# Reading a Methyltransferase Surface Through a Small Helical Binder

A leucine flanked by two phenylalanines sits on a surface loop of the target, a bacterial tRNA (cytidine(34)-2'-O)-methyltransferase. Beside it the loop runs through a proline, a cysteine and a glycine, with lysines and an arginine nearby. A binder here meets greasy, polar and positively charged ground at once.

Target sequence: MHLVLFQPEIPQNVGTLMRFAACMGIPLDVIEPCGFLFTDKHLKRAGMDYIELAATNRFSSWKIFCEERKENRRVAVTSSASQNYIDFSFRPSDLLIMGQESTGFPSAILEDCHETVAIPMVSGRRSLNLAIAAAIVTTEALRQTGQLPEVSNGG

Starting binder, 83 residues: MVSFTEEEIKRMDFRELMDAAEEILDSYEAAGLDEESADELERYYLSFYARLMEIRRGGPLSEEDEERVGRVFARFQEMVERV

Modelled complex:
Amino acid sequence: MHLVLFQPEIPQNVGTLMRFAACMGIPLDVIEPCGFLFTDKHLKRAGMDYIELAATNRFSSWKIFCEERKENRRVAVTSSASQNYIDFSFRPSDLLIMGQESTGFPSAILEDCHETVAIPMVSGRRSLNLAIAAAIVTTEALRQTGQLPEVSNGG
Amino acid sequence: MVSFTEEEIKRMDFRELMDAAEEILDSYEAAGLDEESADELERYYLSFYARLMEIRRGGPLSEEDEERVGRVFARFQEMVERV
Repeated sequence: MHLVLFQPEIPQNVGTLMRFAACMGIPLDVIEPCGFLFTDKHLKRAGMDYIELAATNRFSSWKIFCEERKENRRVAVTSSASQNYIDFSFRPSDLLIMGQESTGFPSAILEDCHETVAIPMVSGRRSLNLAIAAAIVTTEALRQTGQLPEVSNGG
Repeated sequence: MVSFTEEEIKRMDFRELMDAAEEILDSYEAAGLDEESADELERYYLSFYARLMEIRRGGPLSEEDEERVGRVFARFQEMVERV
């Protein structure tokens, strides 16, 4: 399971999700360009530890990302999908792809994904914060596939 | 030293934007980098990025143009990381 951020715009959301991915024991893939300079030096200055940095992969384009992850199923999380994420059958090697905070996905990118899922919301609502939406879908995907971390007493 | 104002950048089309970004990158690379010039490059990055997003709202870029975007913006990150 990979959590994937498509051209994220807000550095605080990315920092939150780097920590989330590290805590869940999964890699985070970031597709550039971002709305900020995404460099190891800036991230270390912001207090990200070595494990969080090592679990994060950067890709300069969508095309390069798809080539490097060509054996994995691309699952986009978007409010435009008709399929509820709870009813979707995730796979252990799925790429869970989150869109940009302001606009989601360009149509060409969304069309190049294998599957789409939505988080159901009350009528008239359009979106959740990126970090919250990613945590919701990723935790369900890890639950379905038996990949949630074990609860430990210090372990 | 090559420079552009925010107002100039806000008016560029896609080709002008990429050409201007490359001119900035080439100019700073030739002059050598320090912490101050890395900060200047970061400010250019943000201005070019903001304009690129406006251009994308007007319609999709071709695959070739998206590849150019990737190469140009990666140069900003690589150059700043050298400092």

Binder helices 3 and 4 cover the site. In the starting model, binder Tyr45 and Tyr49 lie on target loop 33–37, while binder Glu63 and Glu67 pair with target Lys63.

No protein described here has been made or tested; the structures and the outcomes are all computed. Each candidate is compared with the parent, meaning the best design so far, and replaces it only if predicted to bind better.

## Glu81 to Tyr

Binder Glu81, near the end of helix 4, packs on target Thr39, hydrogen-bonds to the backbone of Asp40 and forms a salt bridge with Arg58. Does the Glu81 to Tyr candidate retain less predicted affinity for the target than the parent?

Result: Yes, it is predicted to retain far less. Tyrosine carries no negative charge to pair with Arg58, which probably contributes. The model does not place this candidate reliably, so its new contacts cannot be read. The parent stays.

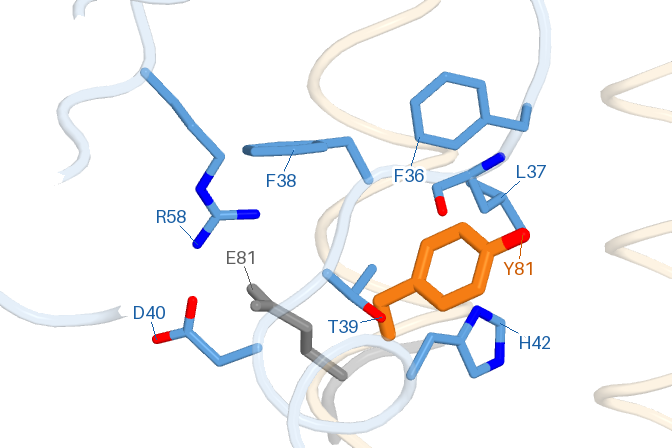
Binder Glu81 to Tyr, with the old side chain gray, the new one orange and target residues, including Thr39, Asp40 and Arg58, blue. Dashes in these pictures mark polar contacts in a single prediction; the text goes by what most predictions agree on, which may be fewer bonds.

## Glu81 to Asp

The same position now receives a shorter acid. What is the net effect on predicted binding when the parent is altered to give the Glu81 to Asp candidate?

Result: No clear net effect is predicted. Asp81 sits only loosely near target Thr39, Asp40 and Lys41, and binder Glu67 loses its packing on Lys63. Retaining the negative charge may offset the thinner contacts. The parent stays.

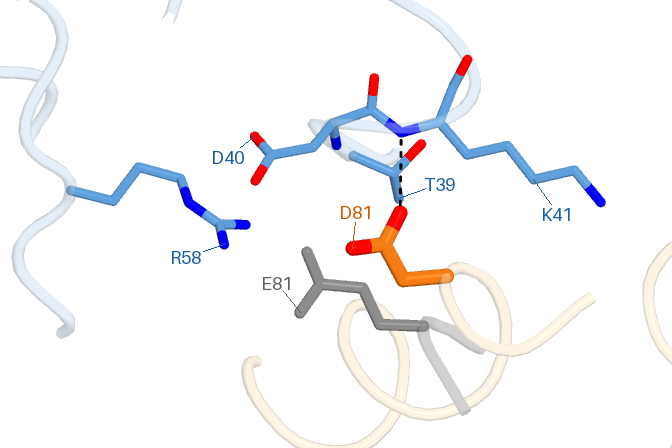
Binder Glu81 to Asp, near target Thr39, Asp40, Lys41 and Arg58.

## Glu42 to Leu, Leu46 to Arg

On helix 3, binder Glu42 packs on target Leu37, and binder Leu46 lies lightly against Gly35 and Phe36. Tell me if this pair of substitutions compromises predicted binding.

Result: Yes, binding is predicted to be weaker. Leu42 still packs on Leu37, and binder Phe76 joins it there, but Arg46 makes no steady contact. A charged side chain probably suits the apolar surroundings of position 46 poorly, though the pair cannot be separated. The parent stays.

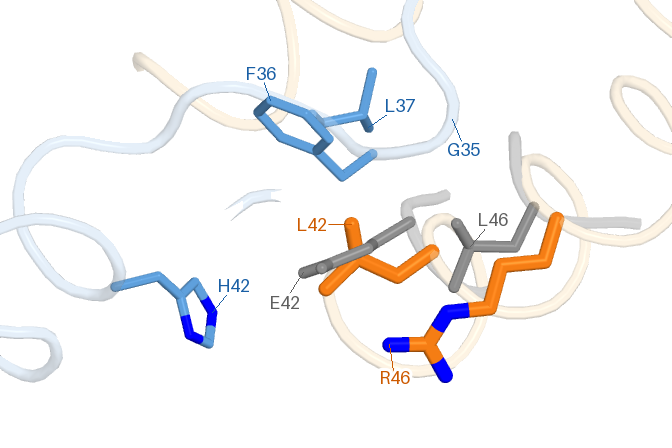
Binder Glu42 to Leu and Leu46 to Arg, near target Gly35, Phe36, Leu37 and His42.

## Met53 to Ile

Binder Met53, farther along helix 3, lies lightly near target Gln100. Following Met53 to Ile, how does the binder compare with the parent in its predicted binding?

Result: It is predicted to bind worse. Ile53 sits near target Glu9 and Ser102 instead. Binder Tyr49 gains a hydrogen bond to the backbone of Pro33, but Glu67 loses its packing on Lys63 and Val69 loses Pro33. Isoleucine's branched shape may fit less well here. The parent stays.

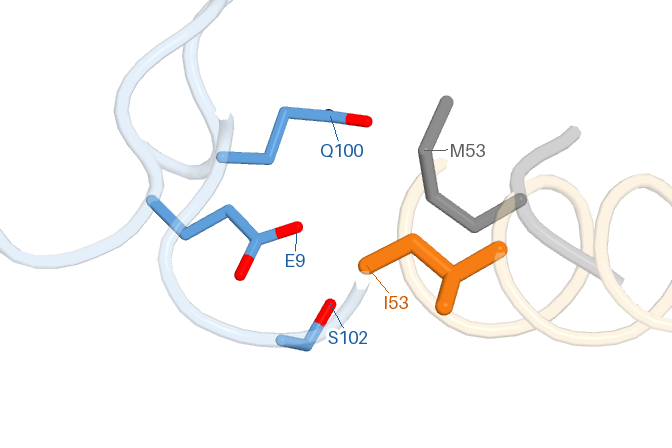
Binder Met53 to Ile, near target Glu9, Gln100 and Ser102.

## Tyr49 to Ser, Val83 to Met

Binder Tyr49 packs on target Pro33, Cys34 and Gly35; Val83, at the chain's end, hydrogen-bonds to Lys41 through its own backbone. Does the candidate with both substitutions retain less predicted affinity than the parent?

Result: Yes, far less by prediction. Serine is too small to cover what tyrosine covers, a likely part of the loss, but Met83 came with it and neither new residue is placed reliably. The parent stays.

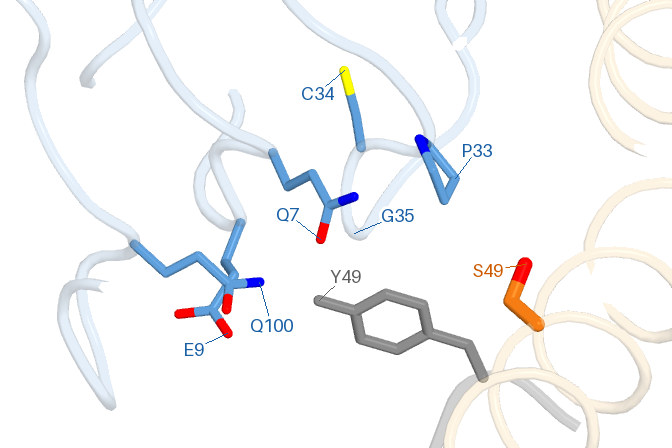
Binder Tyr49 to Ser, near target Pro33, Cys34 and Gly35.

## Tyr49 to Trp, Ala50 to Arg, Glu63 to Asp

Here position 49 receives a larger aromatic. Binder Ala50 has no steady target contact, and Glu63 forms a salt bridge with target Lys63. What is the net effect on predicted binding when the parent takes all three substitutions?

Result: A net gain is predicted. Trp49 packs on Glu9 as well as Pro33, Cys34 and Gly35, and hydrogen-bonds to the backbone of Pro33 and Cys34. Arg50 still touches nothing steadily, Asp63 is only loosely near Lys63, and binder Val80 gains packing on Thr39. The broader aromatic surface is a plausible source of the gain, though it is not isolated. All three substitutions carry forward into the new parent.

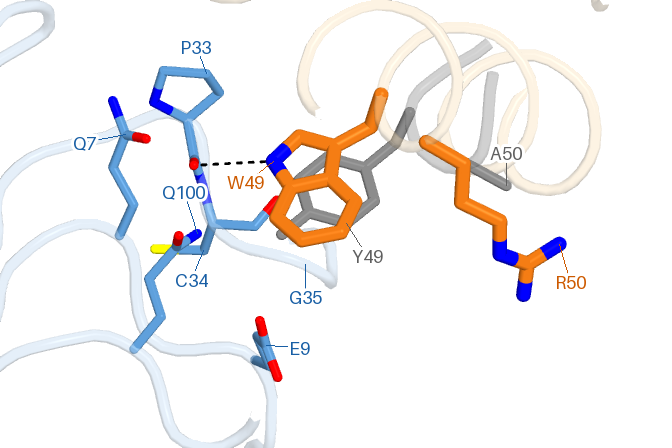
Binder Tyr49 to Trp and Ala50 to Arg, near target Glu9, Pro33, Cys34 and Gly35.

## Glu42 to Arg, Leu46 to Val

In this parent, binder Glu42 packs on target Leu37, forms a salt bridge with Lys41 and hydrogen-bonds to His42. Tell me if the paired substitutions compromise predicted binding.

Result: Yes, binding is predicted to be much weaker. Arg42 keeps only the packing on Leu37, and Val46 stays lightly near Gly35. Arginine puts positive charge near Lys41 where there was an attraction, a likely cost, though Val46 may contribute. The parent stays.

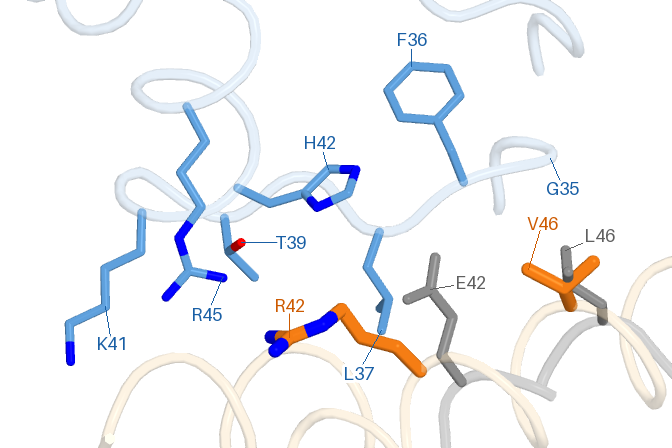
Binder Glu42 to Arg and Leu46 to Val, near target Gly35, Leu37, Lys41 and His42.

## Asp39 to Thr, Leu46 to Thr, Glu67 to Tyr

Binder Asp39 pairs with target Lys41, and binder Glu67 with target Lys63. Following these three substitutions, how does the binder compare with the parent in its predicted binding?

Result: It is predicted to bind far worse. None of the new residues makes steady contact. Trp49 loses its hydrogen bond to the backbone of Cys34, outweighing, it seems, new contacts from binder Gln77 to Glu32 and Thr39. Removing two acids that face lysines probably hurts, but the shares are unknown. The parent stays.

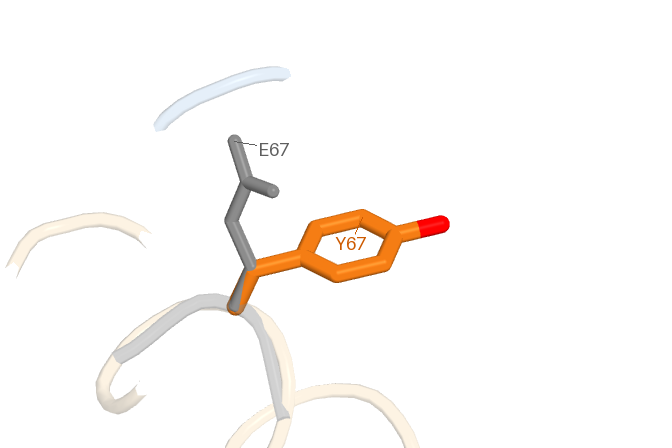
Binder Glu67 to Tyr, with no target residue close enough to be drawn.

## Glu42 to Asn, Glu66 to Ile, Phe73 to Gly

Binder Glu66 lies lightly near target Ser61, and Phe73 packs on Pro33. Does the candidate with these three substitutions retain less predicted affinity than the parent?

Result: Yes, far less by prediction. Asn42 is only loosely near Leu37 and His42, while Ile66 and Gly73 have no steady contact. Glycine has no side chain to cover Pro33, and neutral asparagine cannot pair with Lys41; either could matter. The parent stays.

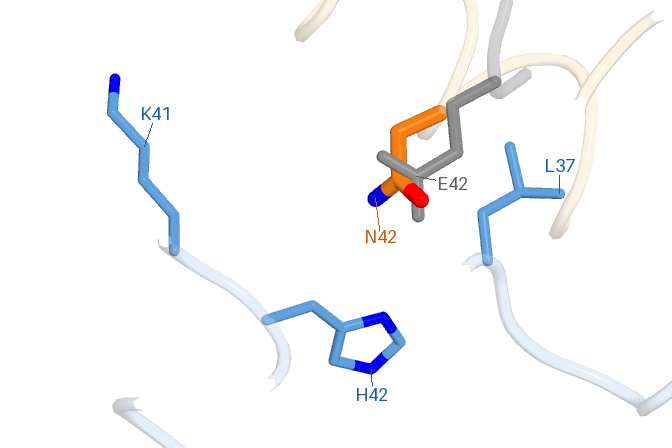
Binder Glu42 to Asn, near target Leu37, Lys41 and His42.

## Tyr45 to Trp, Trp49 to Tyr, Asp63 to Glu

Binder Tyr45 packs on target Phe36 and Leu37 and hydrogen-bonds to the backbone of Cys34. The other two substitutions restore starting residues. What is the net effect on predicted binding?

Result: A large net loss is predicted. The model gives no dependable placement for the three new residues. Tryptophan's greater bulk may not fit at position 45, but the return to Tyr49 may cost binding too. The parent stays.

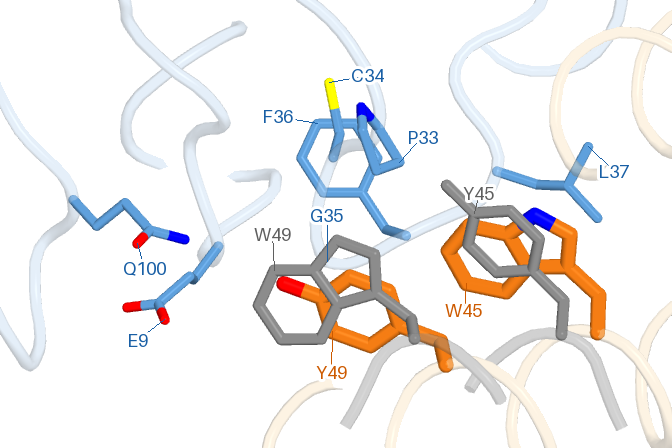
Binder Tyr45 to Trp and Trp49 to Tyr, near target Pro33, Cys34, Phe36 and Leu37.

## Glu42 to His, Arg56 to Glu, Gln77 to Phe

Binder Arg56 hydrogen-bonds to target Gln7. Binder Gln77 packs on Leu37 and Phe38 and hydrogen-bonds to the backbone of Phe38. Tell me if the three substitutions compromise predicted binding.

Result: Yes, binding is predicted to be much weaker. Phenylalanine's side chain cannot replace glutamine's hydrogen bond, one likely cost among three changes. The new contacts are too uncertain to read. The parent stays.

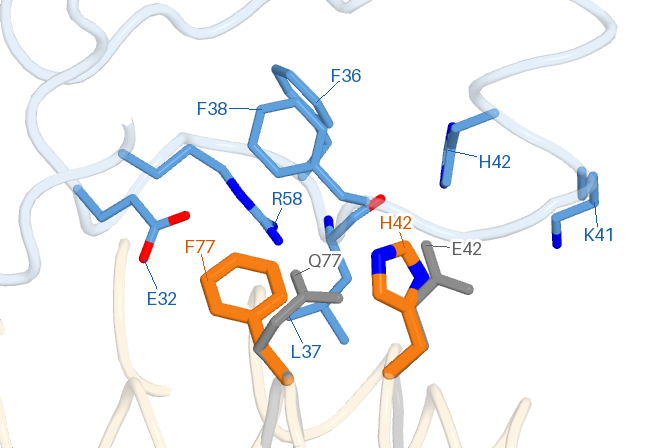
Binder Glu42 to His and Gln77 to Phe, near target Leu37, Phe38, Lys41 and His42.

## Lys10 to Arg, Gly70 to Ala

Binder Lys10, on helix 1, has no steady target contact; Gly70, on helix 4, lies lightly near target Ser60. Following both substitutions, how does the binder compare with the parent in its predicted binding?

Result: It is predicted to bind better. Arg10 still touches nothing steadily, and Ala70 lies lightly near Ser60 and Ser61. Alanine favors helices more than glycine does, which may help, but the contacts hardly explain the gain. Both substitutions carry forward into the new parent.

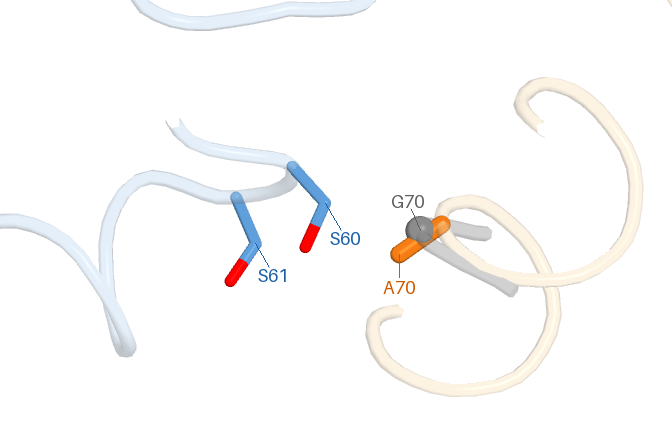
Binder Gly70 to Ala, near target Ser60 and Ser61.

## Tyr45 to Phe, Glu67 to Ser

Position 45 now keeps its ring but loses the hydroxyl, while binder Glu67, loosely near target Lys63, becomes serine. Does this candidate retain less predicted affinity than the parent?

Result: Yes, far less by prediction. Phe45 still packs on Phe36 and Leu37 but loses the hydrogen bond to the backbone of Cys34, a likely cost. Ser67 makes no steady contact, and Gln77 loses Leu37. New contacts from binder Arg57 to Thr103 do not compensate. The parent stays.

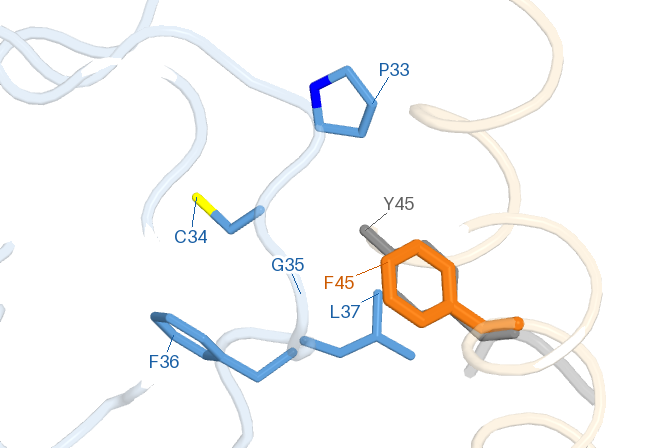
Binder Tyr45 to Phe, near target Cys34, Phe36 and Leu37.

## Arg56 to Gln

Binder Arg56 hydrogen-bonds to target Gln7. What is the net effect on predicted binding when the parent takes glutamine here?

Result: A net gain is predicted. Gln56 keeps the hydrogen bond to Gln7 and adds packing on Pro106. Met53 now packs on Gln7, Arg57 on Thr103 and Pro60 on Ala108, while the salt bridges from Asp39 to Lys41 and Glu81 to Arg58 disappear. A neutral polar side chain appears to suit this spot. Gln56 carries forward into the new parent.

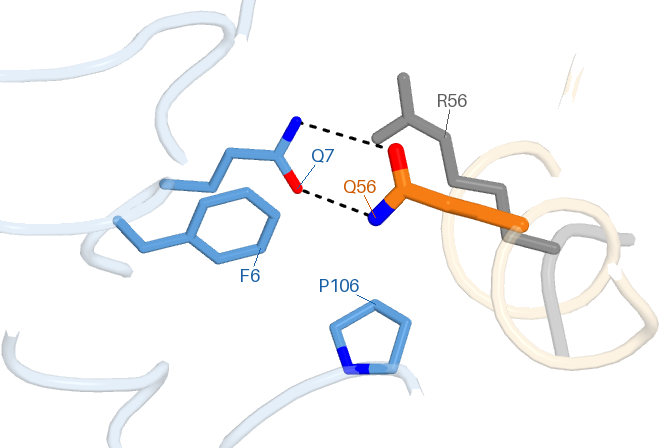
Binder Arg56 to Gln, near target Phe6, Gln7 and Pro106.

## Leu46 to Met, Gln56 to Glu, Asp63 to Gln

In this parent, binder Asp63 packs on target Lys63 and forms a salt bridge with it. Tell me if these three substitutions compromise predicted binding.

Result: Yes, binding is predicted to be weaker. Glu56 is only loosely near Gln7, losing both its hydrogen bond and Pro106, and Met46 stays lightly near Gly35. Gln63 has no charge to pair with Lys63, a probable cost. Asp39 regains its salt bridge with Lys41, yet the sum is still a loss. The parent stays.

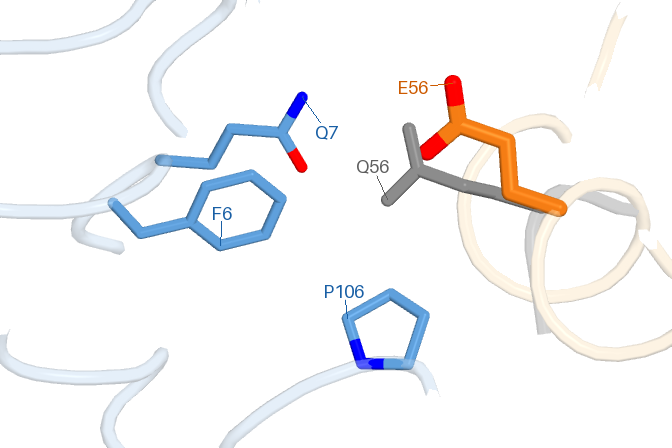
Binder Gln56 to Glu, near target Phe6, Gln7 and Pro106.

## Glu81 to Tyr, in the current parent

Binder Glu81 is now only loosely near target Arg58. Following Glu81 to Tyr, how does the binder compare with the parent in its predicted binding?

Result: It is predicted to bind far worse. Tyr81 makes no steady contact, the binder's modelled pose shifts, and Glu66 loses its packing on Ser61. Losing the negative charge near Arg58 may again contribute, though so large an effect is not explained by that light contact alone. The parent stays.

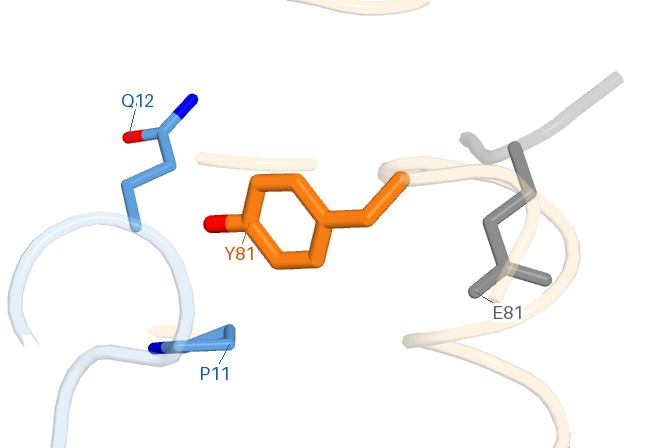
Binder Glu81 to Tyr, with target Pro11 and Gln12 drawn.

## The overall best

The best design is the parent that gained Gln56. It also carries Arg10, Trp49, Arg50, Asp63 and Ala70, and is predicted to bind far better than the start.

Final binder: MVSFTEEEIRRMDFRELMDAAEEILDSYEAAGLDEESADELERYYLSFWRRLMEIQRGGPLSDEDEERVARVFARFQEMVERV

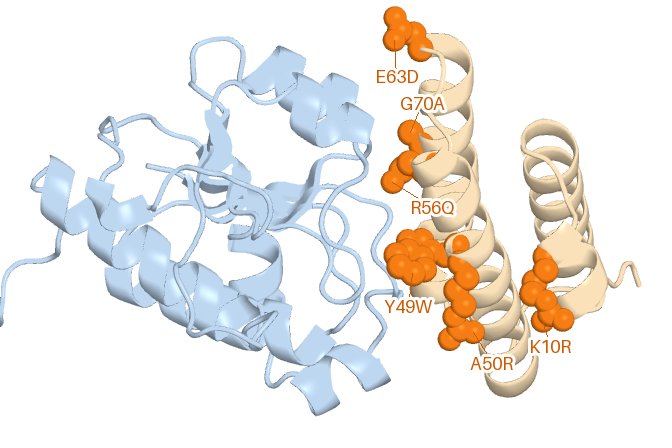
The whole final complex, target pale blue and binder pale orange, with side chains that differ from the start as orange spheres.

## What this target wants from a binder

The predictions favor an aromatic core on target loop 33–38. Tryptophan at binder position 49 covers Pro33 to Gly35, and tyrosine at 45 supplies both a ring and a hydrogen bond; tryptophan and phenylalanine at 45 both appear in much weaker candidates, always with other changes. Phe73 covers Pro33, and Gln77 serves Leu37 and Phe38.

Around that core, the target's positive charges favor acids. Glu42 faces Lys41 and His42, and its four replacements all appear in losing combinations. Aspartate at 63 pairs with target Lys63 in the final model. At 81, aspartate is tolerated in the starting design, but tyrosine alone is predicted to be highly damaging in two parents.

At the far edge, position 56 favors neutral glutamine for Gln7 and Pro106, and Met53 is better kept than changed to isoleucine. What to avoid is shrinking the aromatics, placing positive charge beside Lys41, or stripping acids that face lysines. Where substitutions came together, these remain leanings rather than rules.